Mutating a minibinder against a DUF3052 domain-containing protein

The target is a DUF3052 domain-containing protein from Bacteroidota.

Target sequence: MDNILKKLRYGEQERIAVLNAPEDFHDRITGLLPDVQIDTEVNARYLYEFMIAFTPGSADVEKLGPACIQNLSDDGKLWLAYPKGSSRRYKTDINRDRGWETVEETGFRRVSQVAIDDDWSALRFRNTKHIKSAKQNN

Starting minibinder sequence: MSIEVHKMSRGRYVVFVRVNPDFFVRFQVEVDGDGRYSIKAYVNDPDEEEALEEALAMLRAAASASPRLRAVYEAYRRFLRRLRRRRRRQ

Structure prediction before any mutation:
């Protein structure tokens, strides 16, 4: 039993953002969360405790990363999904280690990674003020 | 001119105060099991004094409507004091 919600650390949020997602992923989440409002665009009047955006390339990271962060709640969960290197369907100029500078410049850092499916992985970003890492020297 | 309350999850809310098309204050509100509030404020234009004061007046007028809005009003007062202290450091 694949528990994608557990992998993505979904809690009890009543409204989440799922941006630029493949139709099959969006349908999967909608089926798992029938009572949750799922926004496919950021609503400026809301703060999301859970957001996932699909960023197939660096241009998508530059657009969607800041847009998510603008309306992310304090220590809300932010996932940016990107094509796996092994994907035969998607080619990309980003990977786990490269392409995230626009997000990292805002004070966020990659803290974990999960596999979504054969084509997509997701990185979790967290504001560094919530990270207790001893290696921080800024 | 509006105050909107949106539920995020159990015990967690957004309070959104719109003064005019170009100015808002947004609050992340958390209520714990003891009824204690933790509130963080964000303003999109921290230098717009007239709008900052109008938001204060709006929240003051709404403060009696619920404990949540009272807490938001008090948090906004503290936020303004911090914001104004920062500007005086220049």
């Amino acid at each position: 039993m694949d528990n994608i919600l557990k992998k993505l650390r979904y809690g009890e949020q009543e409204r989440i953002a799922v941006l630029n997602a493949p139709e099959d992923f969006h349908d999967r989440i909608t089926g798992l969360l029938p009572d949750v409002q799922i926004d496919t665009e950021v609503n400026a009047r809301y703060l999301y405790e859970f957001m996932i955006a699909f960023t197939p390339g660096s241009a998508d990271v530059e657009k969607l990363g800041p847009a998510c962060i603008q309306n992310l709640s304090d220590d809300g969960k932010l996932w940016l999904a990107y094509p796996k290197g092994s994907s035969r369907r998607y080619k990309t100029d980003i990977n786990r280690d490269r392409g995230w500078e626009t997000v990292e410049e805002t004070g966020f850092r990659r803290v974990s990674q999960v596999a979504i499916d054969d084509d997509w992985s997701a990185l979790r970003f967290r504001n560094t003020k919530h990270i207790k890492s001893a290696k921080q020297n800024n | 001119m509006s105050i909107e309350v949106h539920k995020m999850s159990r015990g967690r809310y957004v309070v959104f105060v719109r003064v005019n098309p170009d100015f808002f204050v947004r609050f992340q509100v958390e209520v714990d099991g003891d009824g204690r509030y933790s509130i963080k404020a964000y303003v999109n234009d921290p230098d717009e004094e007239e709008a900052l004061e109008e938001a204060l007046a709006m929240l003051r007028a709404a403060a009696s409507a619920s404990p949540r809005l009272r807490a938001v009003y008090e948090a906004y007062r503290r936020f303004l004091r911090r914001l104004r202290r920062r500007r005086r450091r220049q």

All structures and changes in binding described here come from computer predictions, not from laboratory measurements.

Against the target, the A51L and E74D variant is predicted to perform on par with the starting sequence, which remains the working design. The mutations enlarge a hydrophobic side chain in the binder's first helix and shorten an acidic one in its second. Neither binder can be placed reliably on the target, so there are no contacts to interpret.

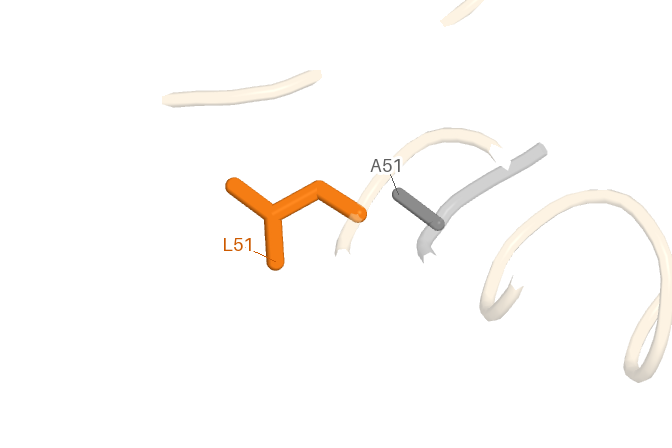
Close-up of A51L, with the old side chain gray and the new one orange; target residues are blue in close-ups, but none is near enough to appear here. Dashes in these pictures mark polar contacts in a single prediction; the text goes by what most predictions agree on, which may be fewer bonds.

Carrying E4D and M8K, the binder is predicted to bind the target less readily, and both mutations are dropped. In its first strand, an acid gets shorter and a hydrophobic methionine becomes a charged lysine. With the binding position still uncertain, contacts cannot explain the loss.

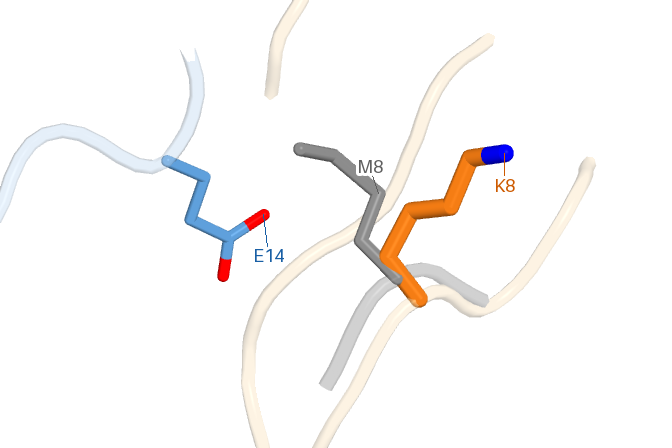
M8K near target Glu14, with the old binder laid onto the new pose.

With K7E and R10H in place, the target is engaged about as well in the model as by the working design, which stays unchanged. These mutations take positive charge out of the binder's first strand and the following loop, and no dependable binding position emerges.

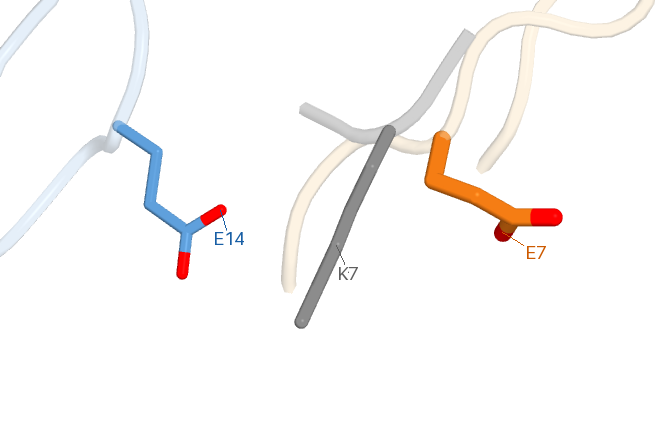
K7E shown with target Glu14.

The effect of K7Y, Q28F and K40T on predicted binding is detrimental, so they are discarded. The binder's first and third strands gain aromatic rings, and its fourth trades a lysine for threonine. Its placement remains too doubtful to suggest a cause.

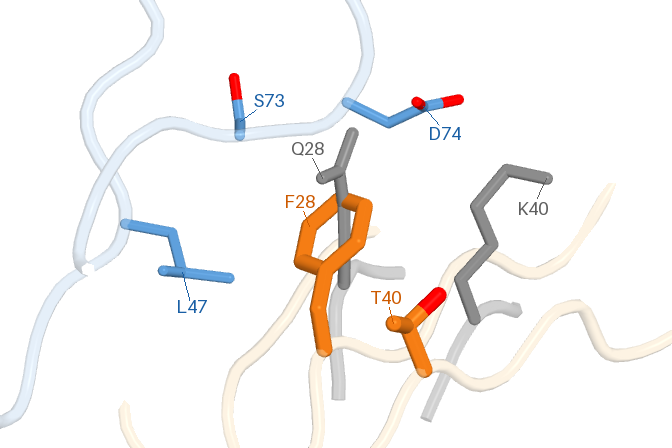
Q28F and K40T with target Leu47, Ser73 and Asp74.

Given H6Y, M8R and R26I, the binder is expected to underperform the working design, and the set is left behind. Its first strand gains a tyrosine and an arginine, while its third swaps an arginine for a branched hydrophobic residue. Again, there is no trustworthy interface to examine.

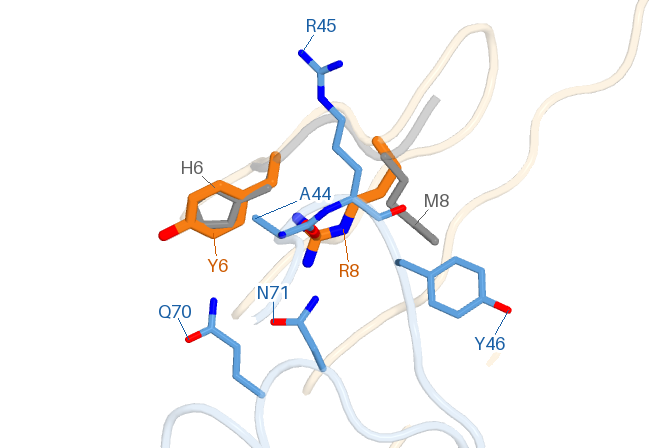
M8R and H6Y with target Arg45, Tyr46 and Asn71, the old binder laid onto the new pose.

Against the target, the R10L and K40E variant is predicted to perform worse than the working design and is not kept. A binder loop loses a positive charge and the fourth strand has one reversed, but without a settled pose the result cannot be tied to any target residue.

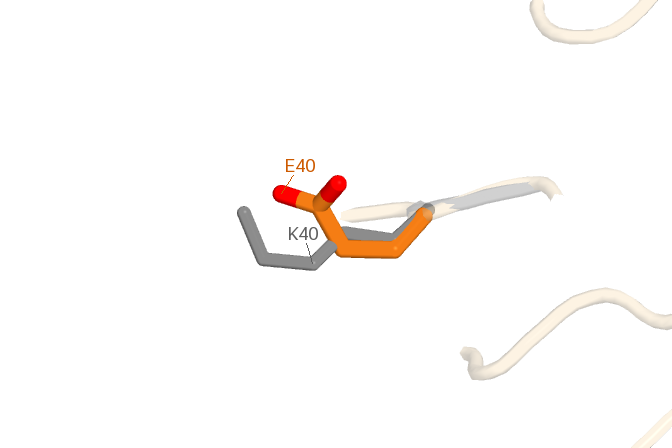
K40E, with the old binder laid onto the new pose and no target residue close enough to draw.

Carrying S2R and F27Y, the binder is predicted to bind far more readily, and this variant becomes the working design. It now takes a well-defined position on the target. Yet neither binder Arg2, in the loop at the start of the chain, nor Tyr27, which adds a hydroxyl to a third-strand ring, touches the target consistently. Their contacts do not explain the gain, which may be indirect and cannot be assigned to either mutation alone.

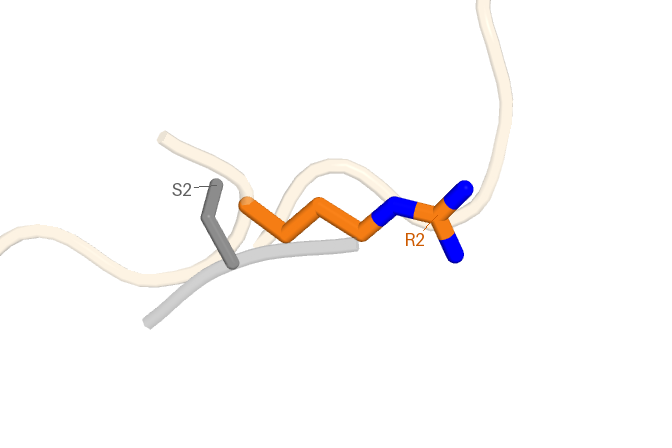
S2R, with no target residue near enough to be shown.

With R10H, R26H and Q28R in place, modelled engagement of the target is far worse, the defined pose is lost, and the mutations are dropped. In the working design, binder Arg26 reaches from the third strand to hydrogen bond with target Asn71 and the backbone of target Ala44 and Gln70, while lying against target Arg45 and Leu47. Nearby, binder Gln28 hydrogen bonds to the backbone of target Asp74. A shorter histidine and a longer, charged arginine may not reproduce this arrangement. Binder Arg10 only grazes target Glu12, though its mutation cannot be cleared of blame.

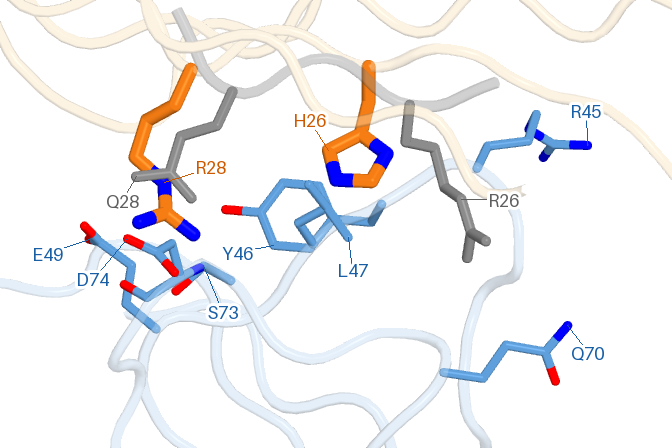
R26H and Q28R laid onto the earlier pose, with target Arg45, Leu47, Gln70 and Asp74.

The effect of V14W and R26L on computed binding is strongly detrimental, so the working design stands. Binder Val14, in the second strand, rests against target Tyr46 and Leu47, where a bulky tryptophan may not fit. Leucine at binder position 26 stays able to pack but cannot make arginine's side-chain hydrogen bonds. The variant has no reliable pose, and by itself it cannot separate the two effects.

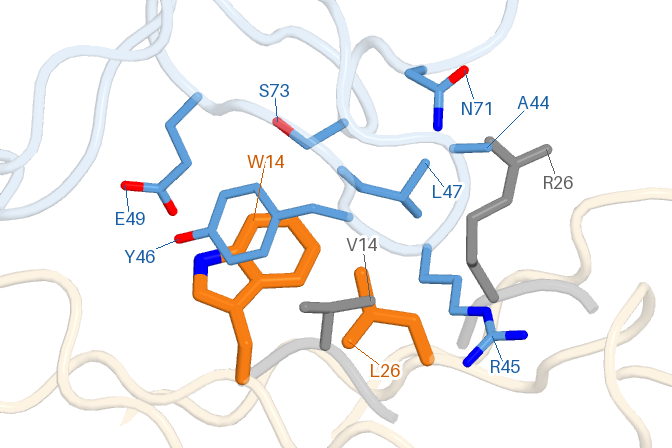
R26L and V14W with target Arg45, Tyr46, Leu47 and Asn71.

Given R12K, F24W and V43L, the binder is expected to fall far short of the working design, and none is retained. Binder Arg12, in the second strand, forms a salt bridge with target Glu49. Binder Phe24, in the third, leans on target Ala44, and binder Val43, in the fourth, meets target Leu47. Each mutation preserves the type of side chain, yet the binder can no longer be placed with confidence, suggesting that size or shape matters at one or more of these positions.

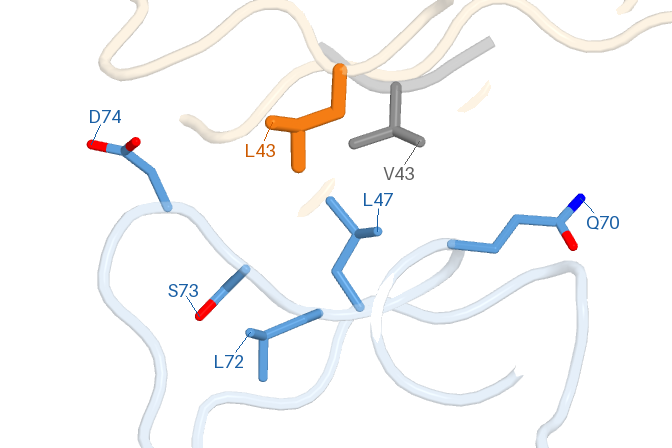
V43L with target Leu47, Gln70, Leu72, Ser73 and Asp74.

Against the target, the V43A, A51L and L83R variant is predicted to perform far worse, loses its clear pose, and is set aside. Alanine at binder position 43 may be too small to reach target Leu47 as valine does. Binder Ala51 and Leu83 lie in the helices and make no lasting target contact, but changing them could disturb the binder's own fold.

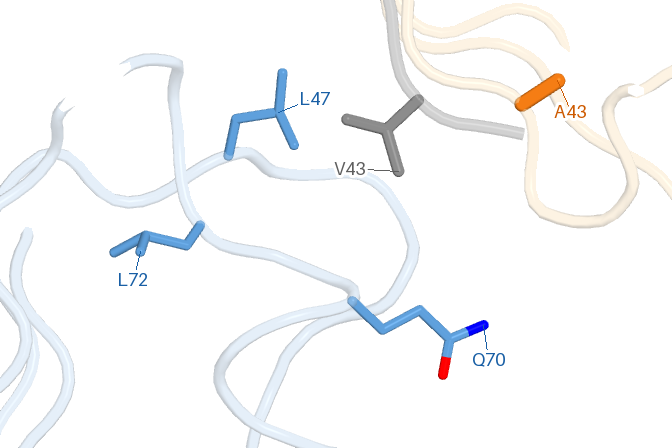
V43A laid onto the earlier pose, beside target Leu47, Gln70 and Leu72.

Carrying V14R and R26K, the binder is predicted to bind far less readily, and the pair is discarded. A long, charged arginine replaces the compact binder valine that sits against target Tyr46 and Leu47. Lysine keeps the charge at binder position 26 but lacks arginine's flat, hydrogen-bonding guanidinium group. Either change could be why the binding position becomes uncertain.

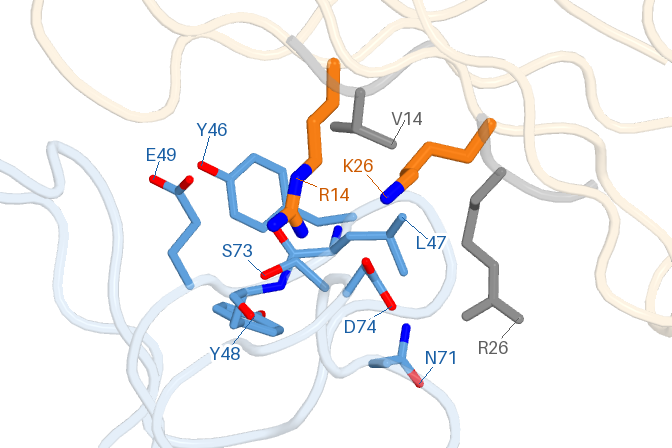
R26K and V14R laid onto the earlier pose, with target Tyr46, Leu47, Glu49 and Asn71.

With F16Y and A41V in place, the target is engaged far worse in the model, with no dependable pose, and neither mutation is kept. In the working design, binder Phe16 in the second strand lies against target Arg45, and binder Ala41 in the fourth lies against target Asp74. Both mutations add bulk, a hydroxyl in one case and two methyl groups in the other, so the fit may be tight at either site.

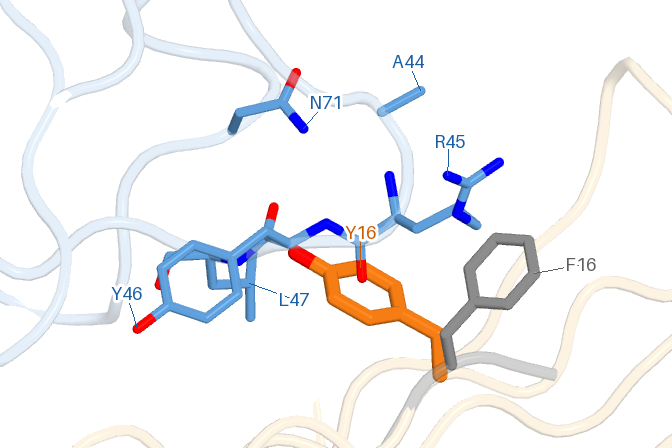
F16Y laid onto the earlier pose, with target Ala44, Arg45, Tyr46 and Leu47.

The effect of R12E, R26T and A41H on predicted binding is severely detrimental, and the working design is unchanged. Glutamate at binder position 12 would face target Glu49 with a like charge where there was a salt bridge. Binder Thr26 is probably too short to cover the surface that arginine does, and His41 could crowd target Asp74. These are inferences from the old contacts, since the variant's placement is unreliable.

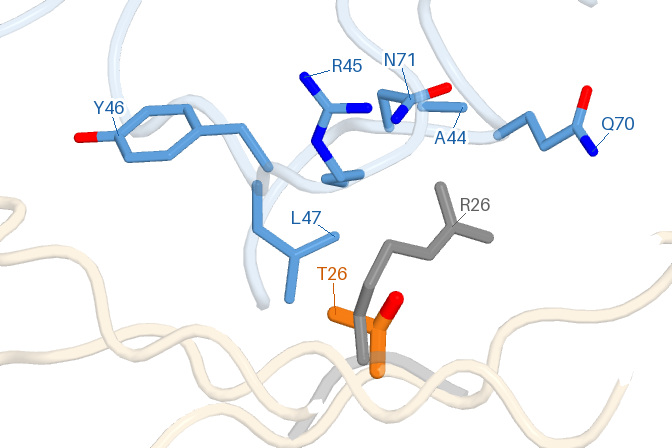
R26T laid onto the earlier pose, with target Arg45, Leu47, Gln70 and Asn71.

Given H6N, Y27F and S64E, the binder is expected to underperform the working design, so the set is dropped, although a defined pose survives. Binder Asn6 rests on target Tyr46 as histidine does, Phe27 just brushes target Leu47, and position 64 in the first helix still has no steady target contact. Elsewhere, binder Met8 loses its backbone hydrogen bond with target Glu14, and binder Arg26 loses its packing against target Arg45 and its hydrogen bond to target Asn71. These losses may outweigh the new contacts of binder Gln28 with target Leu47 and Ser73, and a new salt bridge between binder Lys40 and target Asp74.

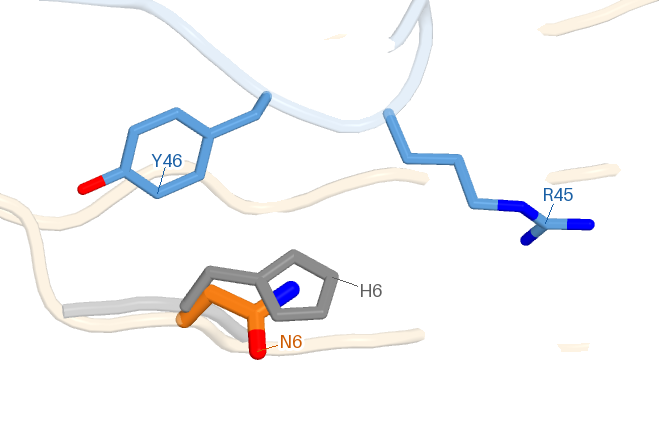
H6N with target Arg45 and Tyr46.

Against the target, the V14T, R26L and Y42F variant is predicted to perform far better than the working design, and it takes over. Threonine is about the size of valine, and binder Thr14 still lies against target Tyr46, but it now hydrogen bonds to the backbone of target Leu47 where valine only packed against that residue. Binder Leu26 gives up arginine's hydrogen bonds and keeps the packing against target Arg45 and Leu47. Binder position 42, in the fourth strand, has no consistent target contact before or after.

The surroundings shift too. Binder Met8 trades contact with target Leu47 for target Arg15 and Tyr48, binder Gln28 gains contact with target Ser73, and binder Lys7 loses a backbone hydrogen bond to target Tyr46. Binder Arg18 is no longer close to target Arg45, which, along with the removal of Arg26, may ease repulsion. No mutation is isolated here. Still, R26L also appears in the much poorer V14W variant, so leucine is evidently tolerated, and tryptophan is the likelier cause of that earlier loss.

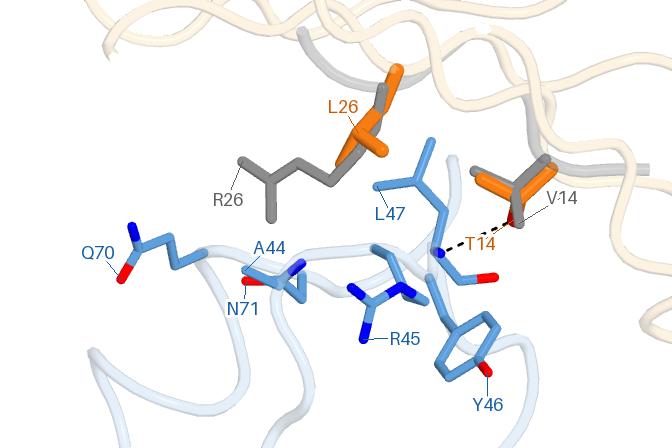
R26L and V14T with target Ala44, Arg45, Tyr46 and Leu47.

This last variant is the best overall, carrying S2R, V14T, R26L, F27Y and Y42F. It has a confidently modelled interface and is predicted to bind far better than the start.

Final sequence: MRIEVHKMSRGRYTVFVRVNPDFFVLYQVEVDGDGRYSIKAFVNDPDEEEALEEALAMLRAAASASPRLRAVYEAYRRFLRRLRRRRRRQ

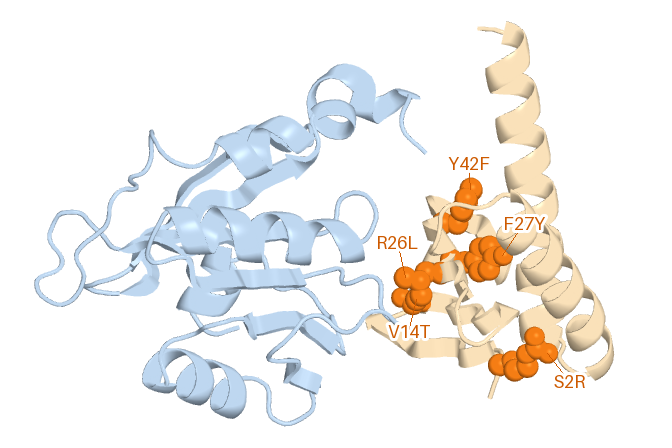
The whole final complex, with the target pale blue, the binder pale orange, and side chains that differ from the start as orange spheres.

The predictions favor a binder that lays its strands across the target's loops, centred on target Arg45 through Glu49. At binder position 14, they favor a small side chain such as threonine, able to touch target Tyr46 and hydrogen bond to the backbone of target Leu47. At position 26, leucine covers target Arg45 and Leu47 without adding positive charge. Binder His6 and Phe16 also rest against target Arg45, while the flexible, hydrophobic Met8 contacts target Arg15, Tyr46, Tyr48 and Glu49 and pairs its backbone with that of target Glu14.

Around this centre, the favored design offers matching polar groups. Binder Glu4 forms a salt bridge with target Arg45, and binder Lys7 forms one with target Glu14. Binder Ser9 and Arg12 meet target Glu49, and binder Gln28 hydrogen bonds to the backbone of target Asp74. Binder Arg2, Tyr27 and Phe42 accompany the predicted gains, though contacts do not show why.

The predictions argue against bulky or charged residues at binder position 14, an acid at 12, a positive charge at 8, and added bulk at 16 or 41. Each of these appears only alongside other mutations, so they are cautions rather than proven causes.